Designing a minibinder against a CdiI immunity protein

The target is a CdiI immunity protein domain-containing protein from Polyangiaceae.

Target sequence: MVKTQLAAIRRLCADLGLPEGGPYTQDWAYELPEEFRSEAHFYRYVDAYQNAAYGDLERQVLVELTLDVVNDLMQRDGGTGEAAWSTLATVIRRHPGLHRDQVEYWASFDADLEDAFTLTPLVRELWNELYGA

Starting binder sequence: MSEAEKILEELKKFLRKAEARIKEMKKRGKSVEELKEELEKIKEEAKQIIAQIPDEEYRLAGAMIYKRGVDRIEEMIRKYDERRR

This is the structural model for those sequences.
Amino acid sequence: MVKTQLAAIRRLCADLGLPEGGPYTQDWAYELPEEFRSEAHFYRYVDAYQNAAYGDLERQVLVELTLDVVNDLMQRDGGTGEAAWSTLATVIRRHPGLHRDQVEYWASFDADLEDAFTLTPLVRELWNELYGA
Amino acid sequence: MSEAEKILEELKKFLRKAEARIKEMKKRGKSVEELKEELEKIKEEAKQIIAQIPDEEYRLAGAMIYKRGVDRIEEMIRKYDERRR
């Protein structure tokens, strides 16, 4: 059985007050408005991850959102970004198998660092910690 | 493979080619404005590919492929901009 991310995204949008998309798009899937990419929203998403009622799909969506936001925070304020990354890395370590694809994507091993995400060096370190053995 | 799955593979291929095109434009010394204009064309064409998918669940999968591909290109352009300042 394959549970879809659509239901998880709709649930999270309703629970967190995130914008829903149109009939053929999801706003956060194309571009999450800047007002939802703040430090405060990052911690709201981390808190939501703890909700026992959420399953694997909701947690995967939440990690995708938080990776986007941490990368933004790192670009704006390195100190804020580093603190957020430390928190997010802890979250990912709780379920490393669940988030493997996401960590692999952000590690961007197929890209030179000059073309990769700001967060990529830190994600590569986490990849090696979790999957390098 | 279903029609929706074929369109998703077309989308992945399109975005990989688009990324390669942006890398080539960087090597040729194109301006940040030219790269941003090309990205807007890439976004529009990718959205048109996604619009061909009739199944809502597969359209969502397409949107996620789009997001990941566009995010990579946006980051490349941002870093290019920073280096040229």

Every structure and binding outcome here is computed, not measured.

The first candidate is R59F, on the binder's third helix, where the arginine only grazes the target's P23. When R59F is introduced, the predicted complex is weaker. The variant cannot be placed reliably on the target, and so faint an original contact does not explain why. R59 stays.

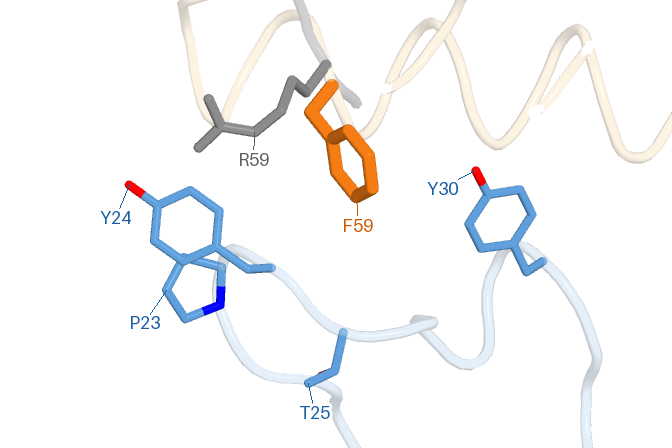
R59F near the target's P23, Y24 and Y30, with the old side chain gray, the new one orange and target residues blue. Here and below, any dashes link polar atoms that lie close in one sampled model; the text counts only contacts that most of the models share.

Further along that helix, K79E replaces a lysine that hydrogen bonds to the target's backbone at L113 and A116. Of the two, the starting design is predicted to be by far the better binder, and K79 is kept. The variant's position is uncertain, but glutamate cannot donate hydrogen bonds as lysine does, and this acidic target loop probably repels it.

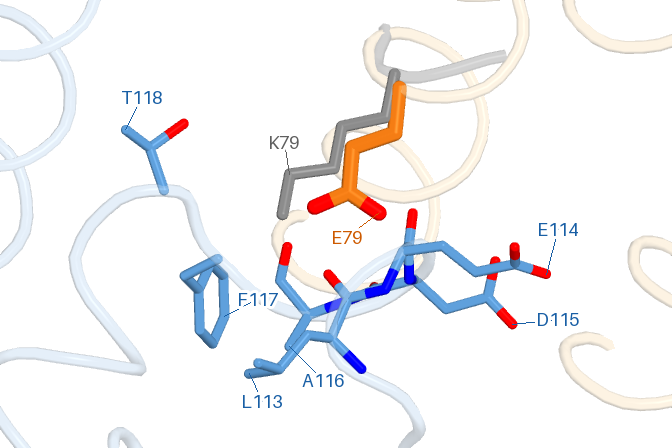
K79E, overlaid on the earlier design's pose, beside the target's loop from L113 to T118.

M64K changes a third-helix methionine that brushes the target's Q5, A29 and E64. Predicted binding improves, making this the best design so far. The lysine hydrogen bonds to the target's Q5 and forms a salt bridge with its E64, which the binder's R68 lets go. A charged tip seems to suit this polar spot better than a greasy one.

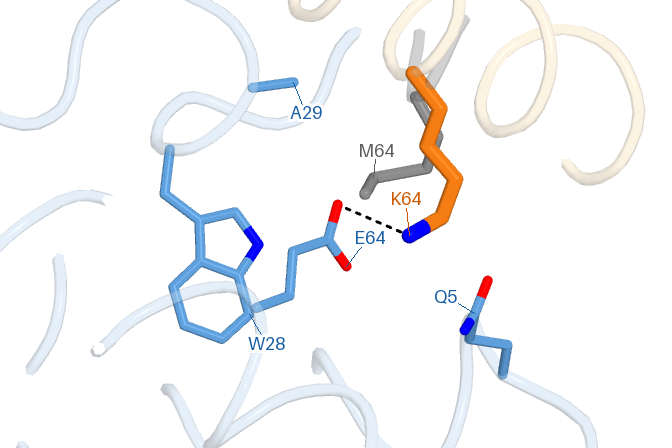
M64K with the target's Q5, A29 and E64.

Next is R59E, at an arginine that now rests against the target's Y24. In this binder, the mutation leaves predicted binding about the same and is not adopted. The glutamate just skims the target's Q26, so the arginine's charge and contact appear dispensable.

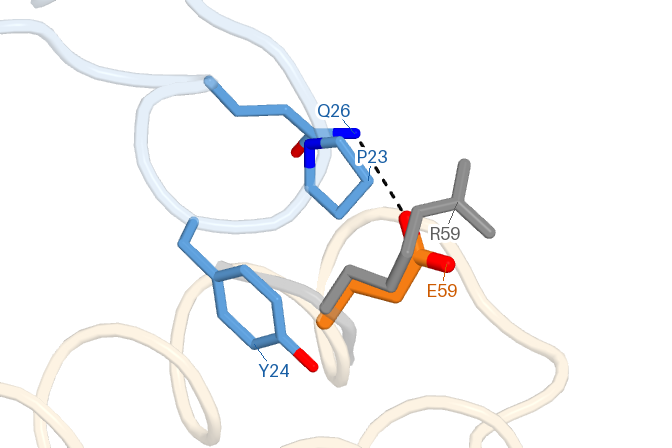
R59E near the target's P23, Y24 and Q26.

A63R, R68K and R72Q come together on the third helix. The binder's A63 lightly touches the target's Y30, R68 pairs with its D101 and lies against Y105, and R72 bonds to its S108 and D110. The predicted outcome is a large loss of affinity, and all three are dropped. R63 reaches the target's Y24, Q26, D27 and Y30, K68 retains only the Y105 packing, and Q72 loses its polar bonds. No mutation can be blamed individually.

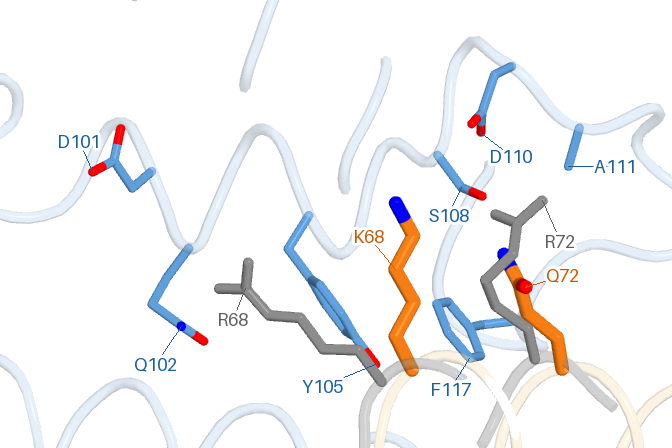
R72Q and R68K with the target's D101, Y105, S108 and D110.

Another candidate combines E56W, R59L and R68Y on the same helix. E56 touches the target's L6 and pairs with its R10, R59 meets its Y24, and R68 holds D101 and Y105. With these mutations, the complex is predicted to form far less readily, so none is kept. No dependable pose emerges. Removing the salt bridges may contribute, but the effects cannot be separated.

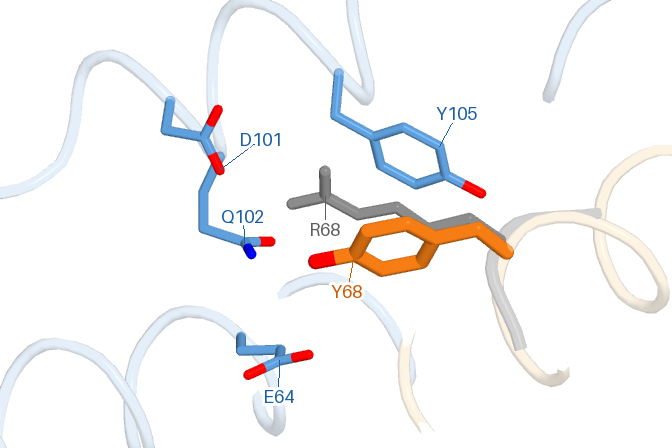
R68Y, overlaid on the earlier design's pose, near the target's E64, D101, Q102 and Y105.

D71R replaces a third-helix aspartate that touches the target's F117 and sits near the like charge of its D68. When D71R is introduced, the modelled complex is tighter, and this becomes the best design so far. The arginine forms salt bridges with the target's D68 and D72 and lies against its W106 and F117. Turning repulsion into attraction likely outweighs the nearness of the target's positive R37.

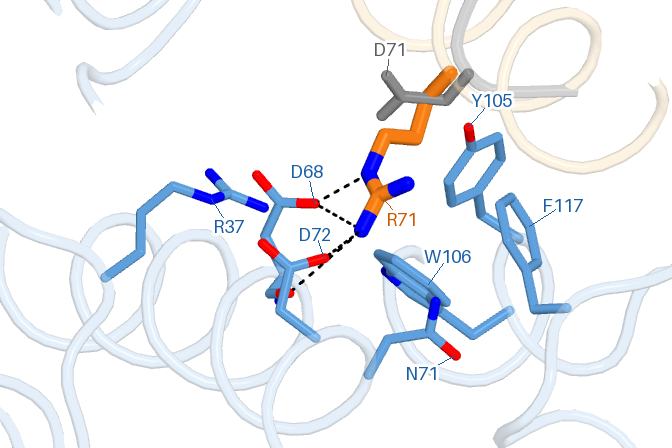
D71R among the target's R37, D68, D72, W106 and F117.

One turn earlier, K67E alters a lysine that leans on the target's A29 and pairs with its E64. Of the two, the best design so far is the stronger predicted binder, so K67 remains. The glutamate lies against the target's Y30 and D27, apparently trading a salt bridge for a like-charged neighbor.

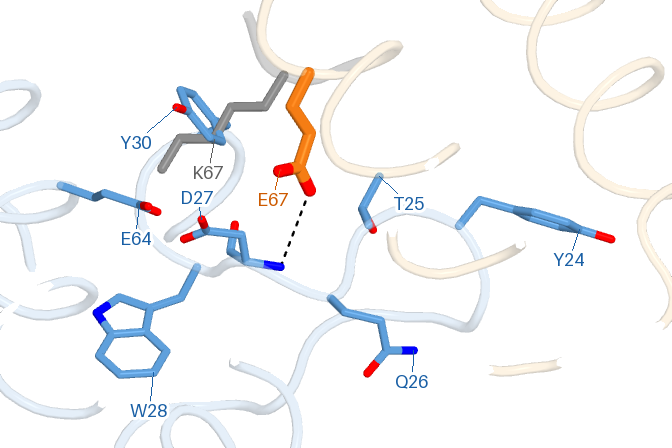
K67E with the target's D27, Y30 and E64.

L60M, K64F and E75R all fall on the third helix. L60 nestles against the target's Q5, L6 and I9, K64 bonds to its Q5 and E64, and E75 hydrogen bonds to its N71, Q75 and T118 while touching F117. Predicted binding suffers badly, and the set is discarded. With no trustworthy pose and several well-connected residues changed at once, the cause remains open.

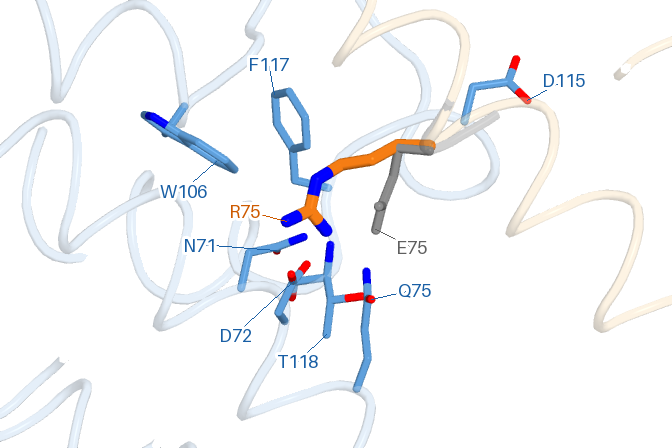
E75R, overlaid on the earlier design's pose, near the target's N71, Q75, F117 and T118.

R72K swaps an arginine that now lies against the target's Y105 and F117 and pairs with its D110. In this binder, R72K does not appreciably alter predicted binding, and R72 stays. Lysine makes the same contacts, suggesting that either long, positive side chain will serve.

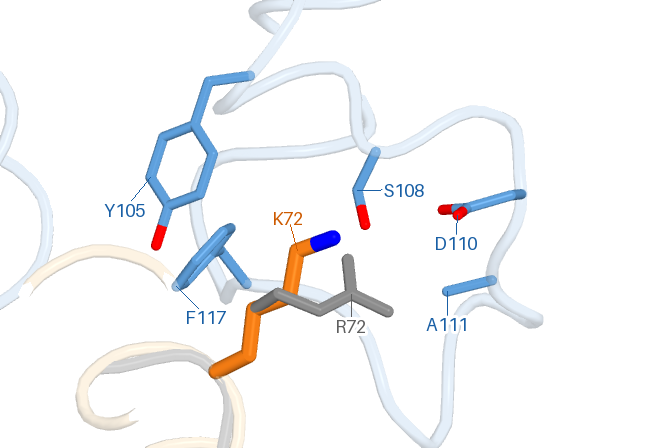
R72K with the target's Y105, D110 and F117.

On the second helix, K47Y replaces a lysine with no lasting target contact. The prediction is a large loss of affinity, so K47 is retained. The tyrosine meets the target's Y24, while the binder's K43 loses its salt bridge to the target's E31 and I50 leaves its Y30. The new ring may pull this helix out of position.

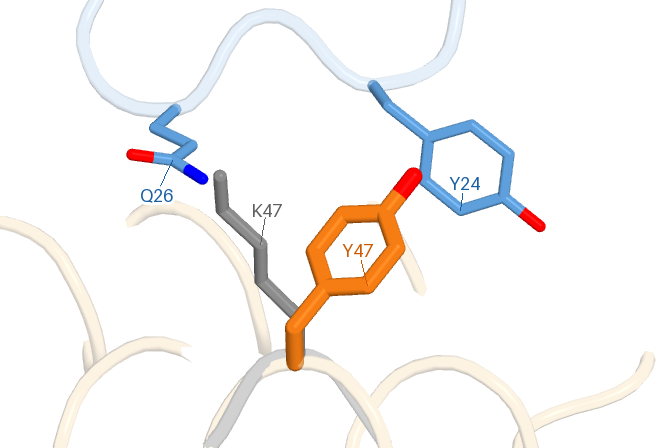
K47Y near the target's Y24 and Q26, with the old binder overlaid on the new pose.

Early in the third helix, E56Y changes the glutamate that touches the target's L6 and pairs with its R10. With E56Y, the complex is expected to form less readily, and the mutation is set aside. Tyrosine still reaches L6, but the salt bridge is gone and the binder's E57 loses hold of the target's T4 and L6. The negative charge probably helps anchor this end.

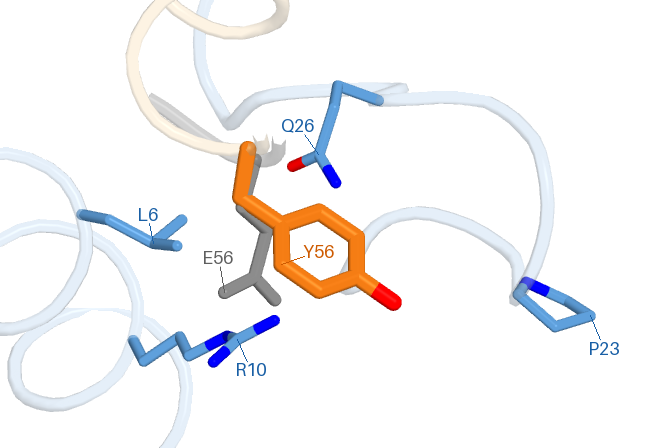
E56Y beside the target's L6 and R10.

E75D shortens the glutamate that bonds to the target's N71, Q75 and T118. When E75D is introduced, the predicted complex is much weaker, so E75 stays. Aspartate keeps most contacts but misses the T118 side chain, and the binder's K64 and R71 lose contacts too. The shorter reach may force the helix to shift.

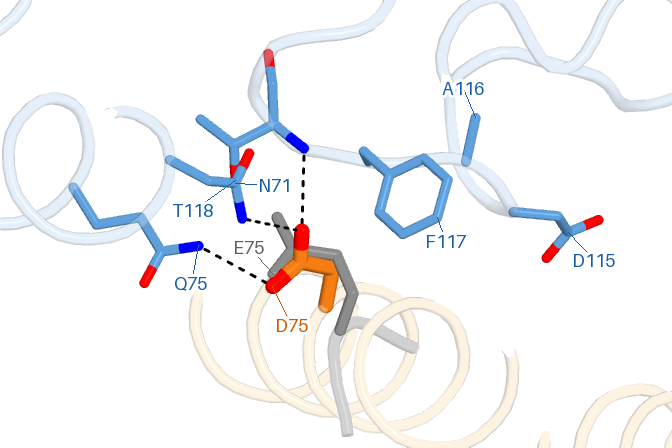
E75D with the target's N71, Q75, F117 and T118.

E75Y puts an aromatic ring into the same hydrogen bond network. Of the two, the best design so far is predicted to bind far better, and it stands. Tyrosine touches the target's F117 and bonds to its Q75, but gives up N71 and T118. The site seems to need both glutamate's length and its carboxylate.

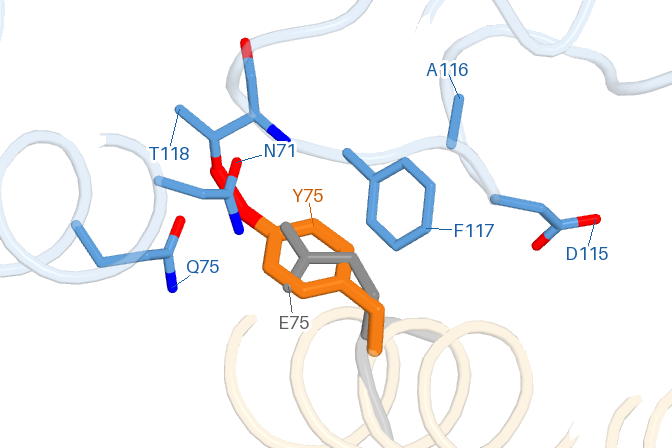
E75Y with the target's N71, Q75, F117 and T118.

E56W now appears alone, replacing the binder's partner for the target's L6 and R10. Predicted binding suffers, and E56 is kept. Like tyrosine, tryptophan holds L6 but forfeits the R10 salt bridge, which ring packing apparently cannot replace.

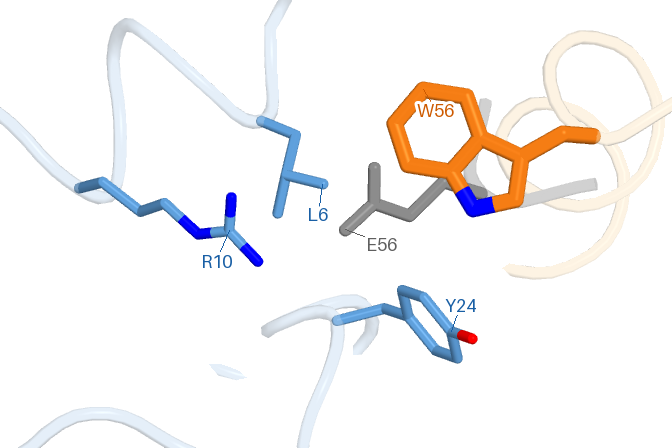
E56W near the target's L6, R10 and Y24.

The next candidate carries E19Y, R68E and R78W. E19, on the first helix, has no stable target contact. On the third, R68 engages the target's D101 and Y105, while R78 touches its Q75 and bonds to T118. In this binder, the trio boosts predicted binding, giving a new best design so far.

Y19 grazes the target's A111 and D115, and W78 rests on its Q75. E68 keeps the Y105 contacts and bonds to the target's Q102, despite sitting near its negative E64. The binder's K23 and K26 also gain salt bridges to the target's D112, E114 and D115. Closer engagement of that loop may explain the gain, though no single mutation can take credit.

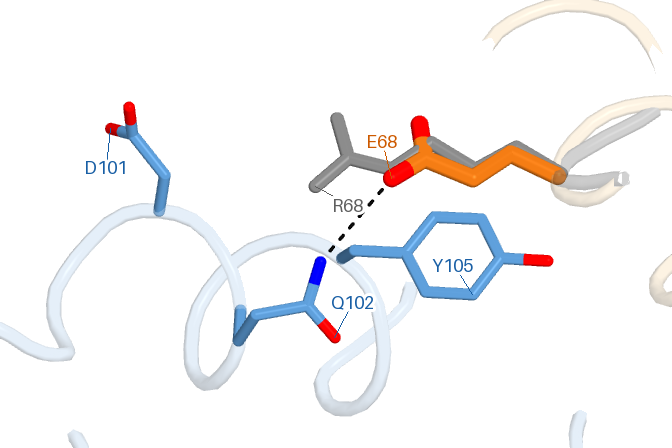
R68E with the target's D101, Q102 and Y105.

A46G trims a second-helix alanine that makes no persistent target contact. The predicted outcome is essentially no change in affinity, and A46 remains. Glycine also stays clear of the target, which probably explains the indifference.

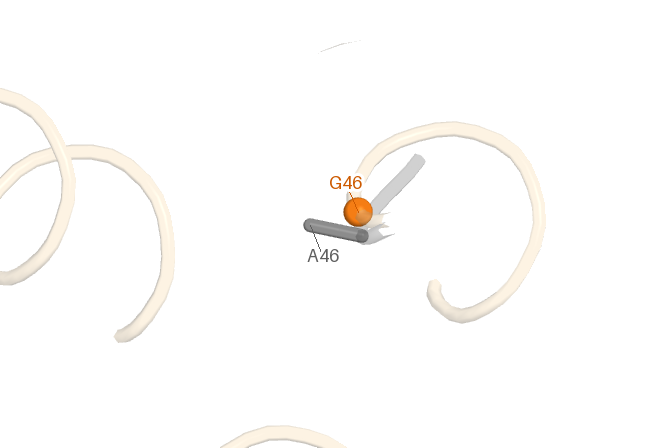
A46G, with no target residue close enough to be drawn.

K30R, I49M and M76I are tried together. K30, in a loop, and I49, on the second helix, have no regular target contacts, while M76 on the third touches the target's D115. With these mutations, the complex is predicted to form about as readily, and they are not adopted. I76 still meets D115 and the others remain off the interface, as might be expected of conservative swaps.

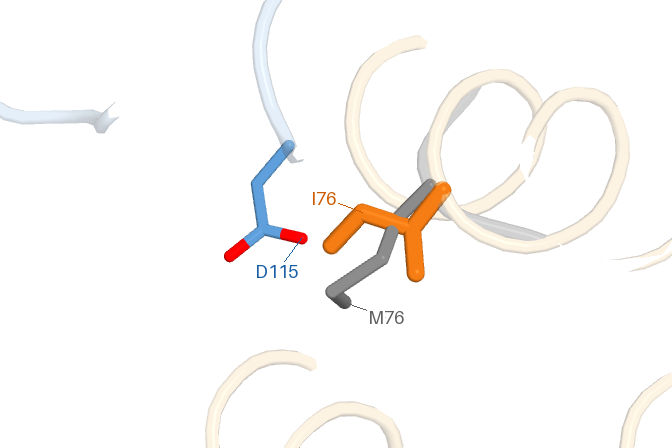
M76I beside the target's D115.

The best design overall carries E19Y, M64K, R68E, D71R and R78W. It is predicted to bind far better than the starting design, with a confidently modelled interface.

Final binder sequence: MSEAEKILEELKKFLRKAYARIKEMKKRGKSVEELKEELEKIKEEAKQIIAQIPDEEYRLAGAKIYKEGVRRIEEMIWKYDERRR

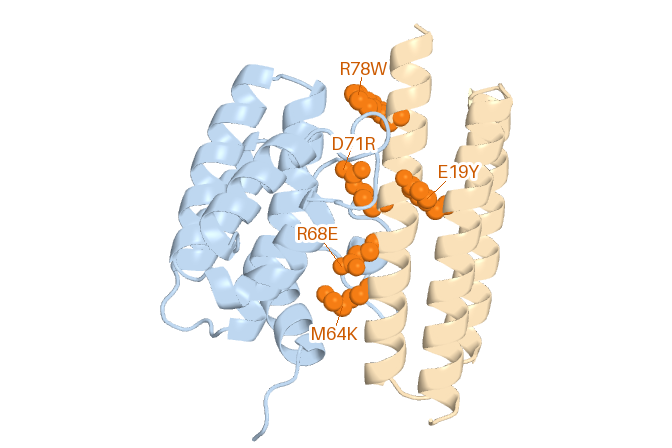
The whole final complex, with the target pale blue, the binder pale orange and side chains that differ from the start as orange spheres.

For this target, the predictions favor a binder whose third helix matches the charges along its path. Positive side chains suit binder positions 64 and 67, facing the target's E64, and arginine suits 71, facing its D68 and D72. Position 72 takes arginine or lysine for the target's D110, while lysine at 79 bonds to the nearby loop backbone. Glutamate is favored at 56, opposite the target's R10, and especially at 75, among its N71, Q75 and T118.

The modelled nonpolar contacts come from the binder's L60 against the target's L6 and I9, and from I50, A63 and Y66 around its Y30, though none of these binder residues was varied alone. Y19, E68 and W78 are supported only as a set. The predictions argue against acids at binder positions 67, 71 and 79, a shorter side chain at 75, and the aromatic rings tried at 47, 56, 59 and 75.